The target is a C-type lectin domain-containing protein, or one domain of it, from the oyster family, Ostreidae. Its binding site combines a helix with neighbouring loops and strand residues, and the binder is a 76-residue helical miniprotein. Every structure and outcome here comes from computational prediction, and none from a laboratory measurement.

Target sequence: MSKNNWTGFVVCVLFSGLIHVQAQPSNACPPYWIHHGLSCYSFITGLLSDWMEAVTFCRDVGAEIVEIQTNEENNFLKNYLLHNHKNADFWVGATDAFEEGHWLWISSQQPVKFTDWAPNEPYQGVGFECMTLTARHGFRWNDENCNHKWGFICKKEAENGGPIIIG

Starting binder: MTEEQKKILKRLLKLLEEQLEKLKKRMKETGEKNDPEFKSGIRTAVRIFDVLASGSEEDRAQYWDKIKSLFKKARE

Computed backbone of the complex, before any changes:
């Protein structure tokens, strides 16, 4: 299928004249990434980062900092965090640094349309804020100073568990 | 940062300034909010983020302030 962004691993059983690459049906996502829907998610808690570092880290690992497009995706993330990371806060991929009060998903450069702001957020103060999911708000959305160091969520397309692409 | 990264960063900032000056001029003439130069400016800022990722915390904060200032002036 031409839509696969298969970045899975090649089973390295290579012999002279016996190159065989097998499909890995359990490899829709890399090890330790969480598969949900058409996507893989990595929840980074051991490397507290500012927002710019988080954005770049996700790119460096072949993903993007998460952009939350639907209520279904949002509920998945909130439920996962409540059960697995209930005491940490996480950067996501939105900022209003380029136009105060107008939130933008940085990777797609699309306006934020679906929202789940915590009560009284985003705060009406100095602009140039970045978006977090915060534990004290049940992981509803909050704005924070982009230089603070938090966890973060990377997202990439899942592979369909189909054949390993031979390059 | 390497000298090559500093050169790239200087060129990207100059490009961003030029893009936002064009935006400012067209906004005064037309009032159009969704100007192509605004989107181009955001793309240039993202390229600056990529260079700054290997830089110091102080460099990232300084360039955040500069980038935010340039966008604010373009809207004024």
């Amino acid at each position: 299928m031409s839509k696969n962004n298969w970045t899975g691993f090649v089973v390295c059983v290579l012999f002279s004249g016996l190159i065989h690459v097998q499909a890995q049906p359990s490899n829709a996502c890399p090890p330790y990434w969480i598969h949900h829907g058409l996507s893989c998610y990595s929840f980074i808690t051991g490397l507290l980062s500012d927002w710019m570092e988080a954005v770049t880290f996700c790119r460096d690992v072949g993903a993007e900092i998460v952009e939350i497009q639907t209520n279904e995706e949002n509920n998945f993330l909130k439920n996962y965090l409540l059960h697995n990371h209930k005491n940490a806060d996480f950067w996501v991929g939105a900022t209003d640094a380029f136009e105060e009060g107008h939130w933008l998903w940085i990777s797609s450069q699309q306006p934020v349309k679906f929202t789940d702001w915590a009560p009284n957020e985003p705060y009406q103060g100095v602009g140039f804020e970045c978006m977090t999911l915060t534990a004290r708000h049940g992981f509803r959305w909050n704005d924070e100073n982009c230089n603070h160091k938090w966890g973060f969520i990377c997202k990439k397309e899942a592979e369909n568990g189909g054949p390993i692409i031979i390059g | 940062m390497t000298e090559e990264q500093k050169k790239i960063l200087k060129r990207l900032l100059k490009l961003l300034e030029e893009q936002l000056e064009k935006l400012k001029k067209r906004m005064k003439e037309t009032g159009e909010k969704n100007d192509p130069e605004f989107k181009s400016g955001i793309r240039t800022a993202v390229r600056i983020f990529d260079v700054l990722a290997s830089g110091s915390e102080e460099d990232r904060a300084q360039y955040w302030d500069k980038i935010k200032s340039l966008f604010k002036k373009a809207r004024e």

The target's helix presents W51, M52, E53, T56 and R59, while its loops supply D50, A97, F98, E99, L104, I106, Q109 and K149. The binder meets them mainly with helices 2 and 3. Each variant is made from, and compared with, the best design so far, called the template. Mutations always refer to the binder.

## The loop before helix 2

What does N34→R do? It is predicted to strengthen binding, and the variant becomes the template. Neither the asparagine nor the arginine holds a steady contact with the target here. Binder K39 does gain packing and a backbone hydrogen bond with target Q109, so the benefit may be indirect.

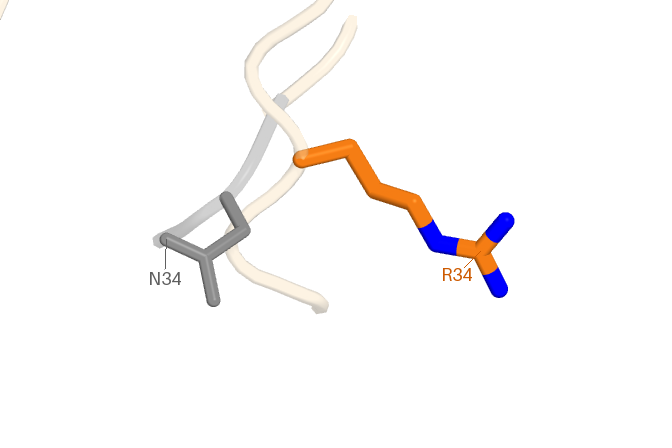
N34→R, with the old side chain gray and the new one orange; target residues, blue in close-ups, are too distant to be drawn here. Throughout, dashed lines are the polar contacts of just the one model drawn; the text counts only contacts that most of the models share.

## Tyrosine on both helices

How does F38→Y/I42→V/W64→Y/K66→Q fare? Predicted binding weakens sharply. Y38 still meets target F98, V42 adds target L104, and position 66 stays clear of the interface. However, Y64 loses the tryptophan's contact with target W51, and binder K39 stops packing against target Q109. The smaller ring at 64 is a plausible cause, though it is not tested alone.

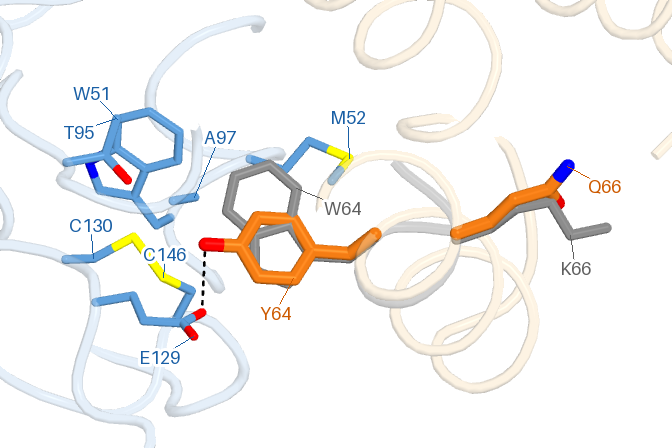
W64→Y and K66→Q, shown with target W51, M52, A97 and C146.

## Amides for charges

What if D50→N/R60→Q replaces charges with amides? The pair is predicted to weaken binding greatly, leaving no reliable placement for the binder. In the template, binder D50 only grazes target T56 and R59, whereas R60 lies against target M52 and forms salt bridges with target D50 and E53. Neutral glutamine cannot form those bridges, which makes it the likelier cause.

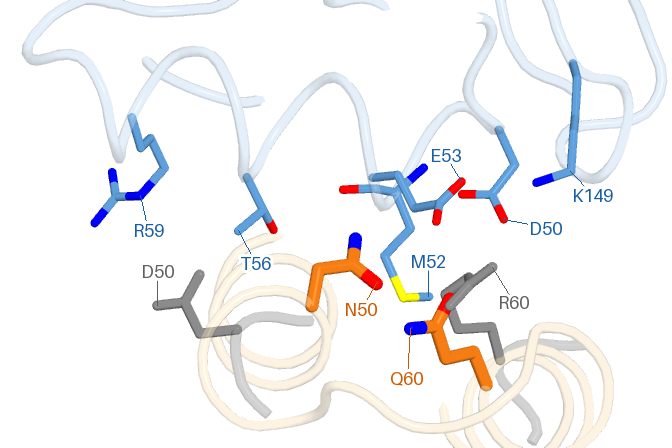
D50→N/R60→Q laid onto the template's pose, with target D50, M52, E53, T56 and R59.

## The face of helix 3

And E57→W/R60→Y/W64→M/K68→F? Modelled binding is much weaker, and the binder's position becomes uncertain. The mutations remove the charges that pair E57 with target K149 and R60 with target D50 and E53. They also remove the tryptophan spanning target W51, M52, A97 and C146, and the lysine beside A97. Any of these losses could matter.

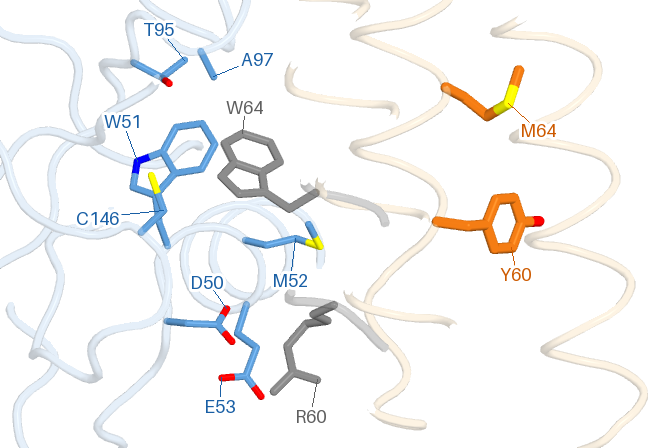
W64→M and R60→Y laid onto the template's pose, with target D50, W51, M52, E53 and A97.

## Phenylalanine at 68

What does K68→F do alone? It is enough to weaken predicted binding severely. The lysine rests against target A97, and the variant yields no trustworthy arrangement to compare with it. The position may need a flexible, charged side chain more than a rigid ring.

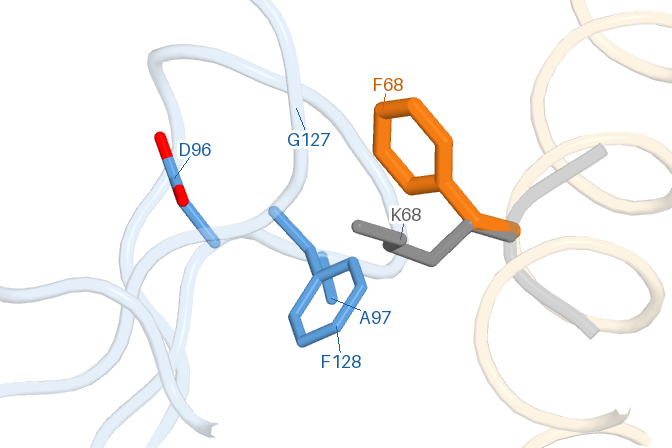
K68→F, with target D96, A97, G127 and F128.

## Branched side chains on helix 2

Where does F38→I/I42→T lead? It is predicted to weaken binding. I38 gives up the ring's contact with target F98 and only brushes E99, while T42 touches target F98 and L104 and hydrogen-bonds to Q109. Binder K39 loses its hold on Q109, although R34, R43 and I67 gain contacts with target H102, Q109 and F98, respectively. These gains may not repay the lost aromatic packing.

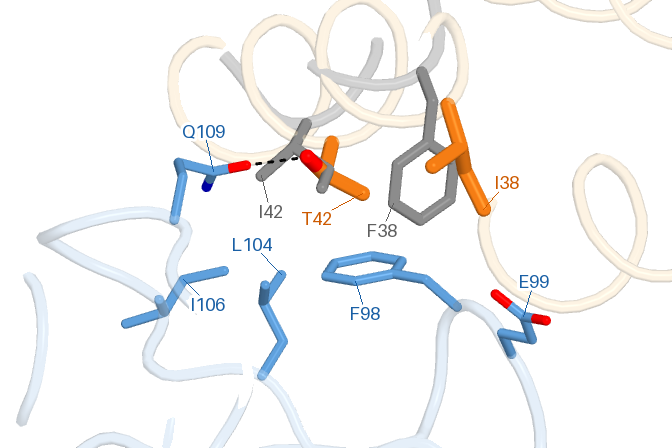
F38→I/I42→T, with target F98, E99, L104, I106 and Q109.

## Rings at 49 and 53

What comes of F49→W/A53→H? Binding is expected to weaken substantially. W49 keeps target W51 and M52 and also reaches F98 and I106, while H53 touches target T56 as the alanine does. Yet binder L52 leaves target M52, K39 leaves target Q109, and E57 approaches the like-charged target D50. The extra bulk seems to disturb the surrounding fit.

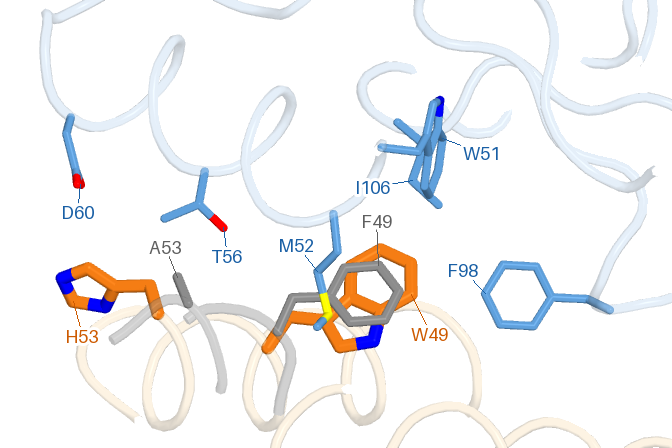
F49→W/A53→H, with target W51, M52, T56, F98 and I106.

## Across helices 2 and 3

How about F49→V/A61→E/I67→V/R75→K? This set is predicted to weaken binding greatly, with no dependable bound structure. In the template, F49 covers target W51 and M52, and R75 forms a salt bridge with target E99. A61 and I67 merely skim target N147 and F98. That points toward positions 49 and 75 without separating their effects.

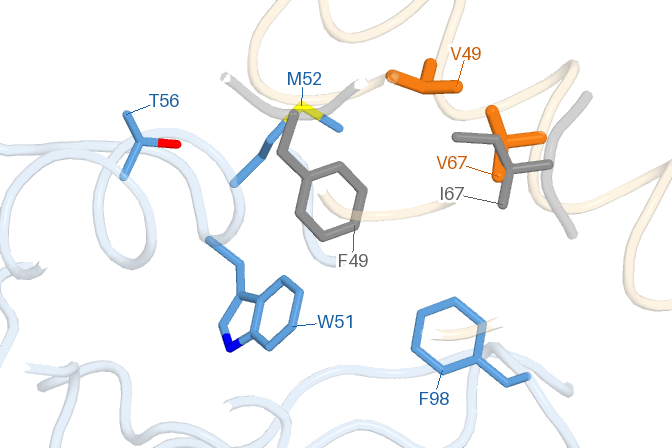
F49→V and I67→V laid onto the template's pose, with target W51, M52, T56 and F98.

## Lysine at 75

Does R75→K matter on its own? Yes, predicted binding weakens drastically, and the binder cannot be placed with confidence. The arginine both packs against target E99 and pairs with its charge. Lysine is also positive, so arginine's longer reach or its flat, hydrogen-bonding guanidinium group probably counts here.

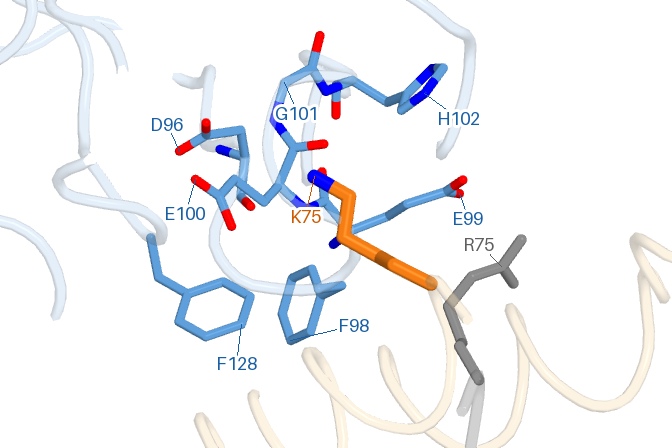
R75→K laid onto the template's pose, with target F98, E99, E100 and H102.

## Isoleucine at 68

What happens with K68→I? The prediction is for much weaker binding. Isoleucine keeps target A97 and adds F98, while binder K39 loses its packing against target Q109. These contacts hardly explain so large a drop, but together with the phenylalanine result, it suggests that hydrophobic packing cannot substitute for this lysine.

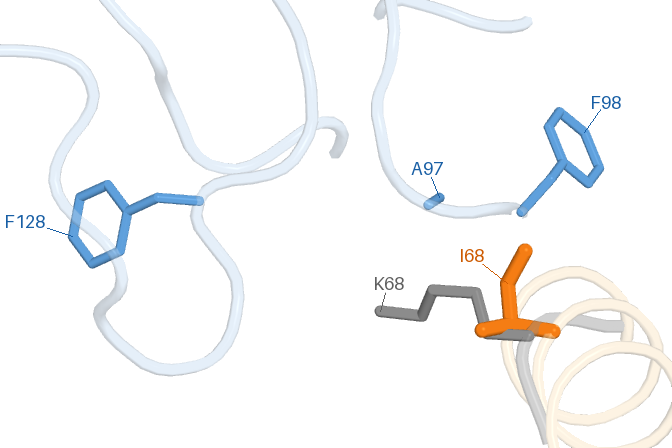
K68→I, with target A97, F98 and F128.

## A side chain at 41

What is the effect of G41→I? It is predicted to weaken binding severely. The glycine has no lasting target contact and the variant has no reliable pose, so contacts offer no explanation. One possibility is that a branched side chain crowds the packing around target F98.

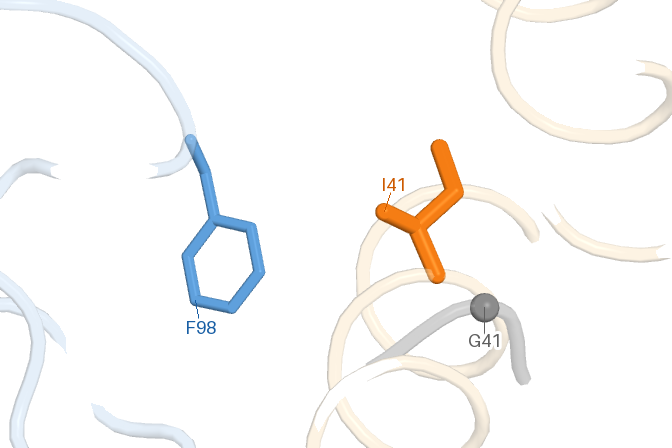
G41→I, with target F98.

## Valine at 42, lysine at 62

Which way does I42→V/Q62→K go? Predicted binding strengthens, and both mutations enter the template. V42 keeps target F98 and Q109 and adds L104, while neither residue at 62 steadily touches the target. Binder D50 gains a hydrogen bond to target T56, and K68 now lies against target E129. The smaller valine may let the helices settle better, which also suggests that the earlier variant containing it suffers from its other mutations.

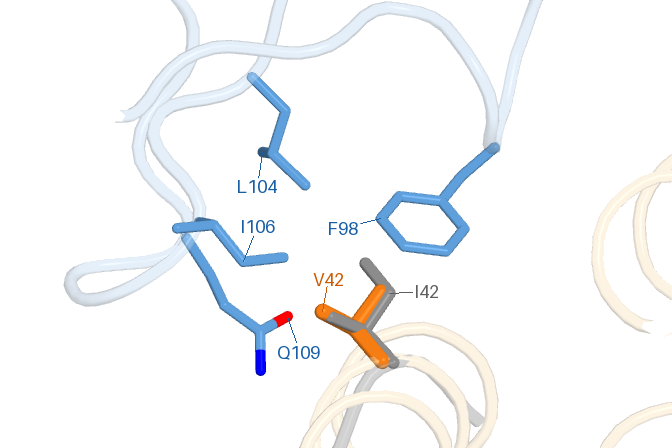
I42→V, with target F98, L104, I106 and Q109.

## Acid lengths and loop residues

What follows from D35→S/D50→E/G55→A/E57→D? The combination is predicted to strengthen binding and becomes the template. The longer E50 trades a hydrogen bond with target T56 for packing there and a salt bridge to target R59. The shorter D57 keeps the bridge to target K149, though it loses packing there and sits near the acidic target D50 and E53. Positions 35 and 55 make no steady target contact, and binder F38 gains target L104. The bridge to R59 may help, but no mutation earns the credit alone.

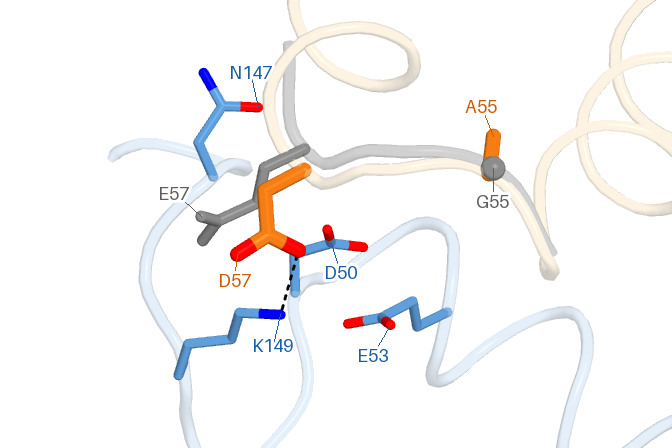
E57→D and G55→A, with target D50, E53, N147 and K149.

## Helix 1 and two reversions

How does I8→K/L20→A/E50→D/K62→Q compare? Predicted binding is essentially unchanged, and the template stays. Positions 8, 20 and 62 have no steady target contact before or after. Binder D50 loses the packing against target T56 but keeps the bridge to R59, and K33 gains packing against target E99. Either acid apparently serves at 50, and lysine at 62 looks dispensable.

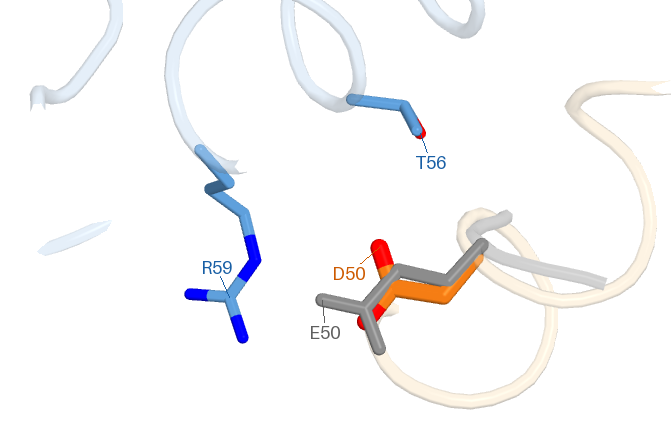
E50→D, with target T56 and R59.

## Reversing the charge at 57

What does D57→R bring? Modelled binding weakens sharply. The arginine removes an acid from beside target D50 and E53 and hydrogen-bonds to the backbone of target N147, but it replaces the salt bridge to K149 with a meeting of positive charges. Binder F38, E50 and R60 also lose packing against target L104, T56 and D50, respectively. Pairing with K149 appears to matter more than avoiding the nearby acids.

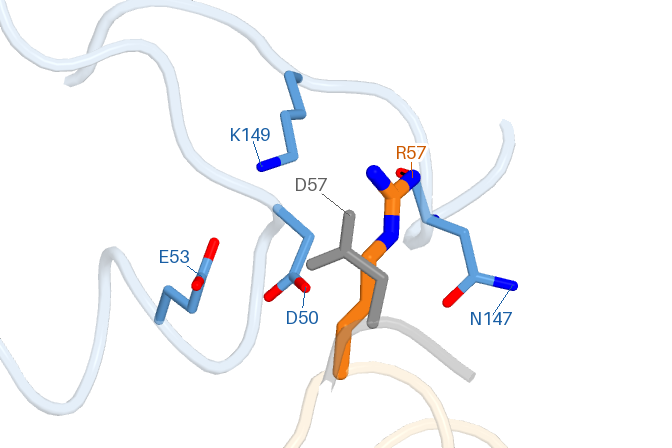
D57→R, with target D50, E53, N147 and K149.

## Tryptophans at 52 and 57

And what of L52→W/D57→W? It is predicted to weaken binding greatly, and no convincing bound arrangement emerges. L52 normally sits against target M52, where a tryptophan may not fit, and W57 cannot form a salt bridge with target K149. Either change, or both, could be responsible.

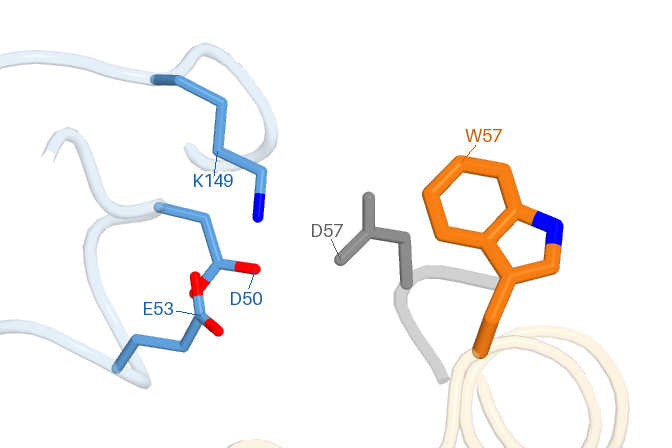
D57→W laid onto the template's pose, with target D50, E53 and K149.

## Glycine at 33

Does K33→G make a difference? Predicted binding stays about level, and the template keeps its lysine. Glycine gives up a salt bridge with target E99. Binder R34 and R75 also contact E99 in the template, which may make this bridge redundant.

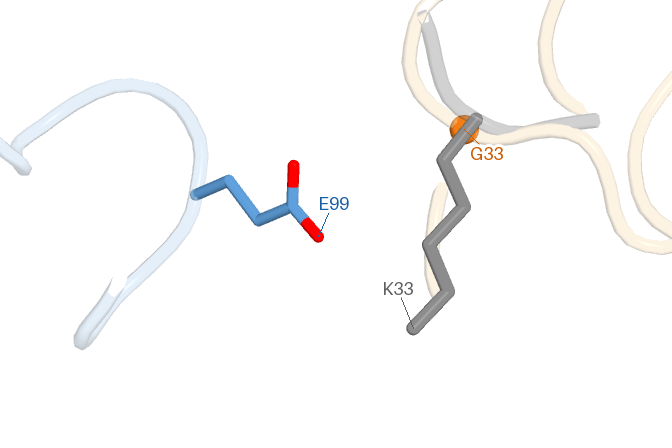
K33→G, with target E99.

## Aromatics at 45 and 68

What results from A45→F/K68→W? Binding is predicted to weaken substantially. F45 keeps target F98 and adds I106, while W68 leaves target A97 and the salt bridge with E129 for F128. The binder shifts, bringing L20, R34 and F71 against target F98, P111 and A97, respectively. Meanwhile K33 and R34 lose their bridges to target E99, and L52 leaves target M52. The larger rings seem to displace the binder from its better fit.

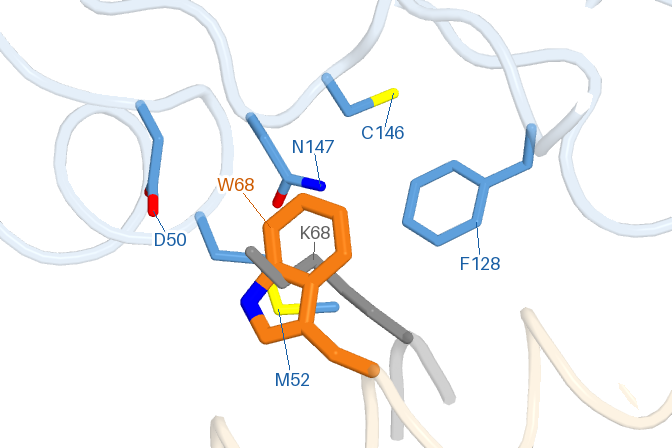
K68→W, with the template laid onto the variant's pose, near target D50, M52, F128, C146 and N147.

## What the predictions favor

The best design carries N34→R/D35→S/I42→V/D50→E/G55→A/E57→D/Q62→K. Together these mutations are predicted to strengthen binding greatly over the start, with a confidently modelled interface.

Final binder: MTEEQKKILKRLLKLLEEQLEKLKKRMKETGEKRSPEFKSGVRTAVRIFEVLASASDEDRAKYWDKIKSLFKKARE

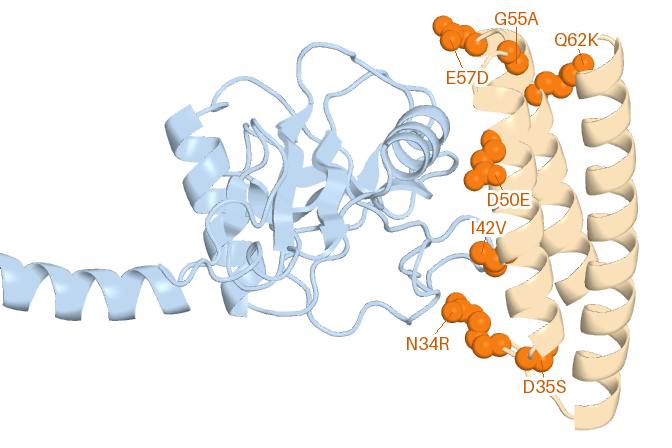
The final complex, with the target pale blue, the binder pale orange and side chains that differ from the start as orange spheres.

The predictions favor a closely fitted hydrophobic centre. Binder F38, V42, A45 and F71 surround target F98, while F49, L52 and W64 cover the patch formed by target W51 and M52. The preferred pattern has phenylalanine at 38 and 49, tryptophan at 64 and small side chains at 42 and 45, although this evidence comes from combined mutations. Glycine is favored over isoleucine at 41.

Around that centre, they favor matched charges: an acid at binder 50 for target R59, an acid at 57 for target K149, arginine at 60 for target D50 and E53, lysine at 68 for target E129, and arginine at 75 for target E99 and the backbone of F98. They argue against hydrophobic replacements at 68, lysine at 75, a positive charge at 57, and extra bulk in the centre, even where a larger side chain reaches more of the target.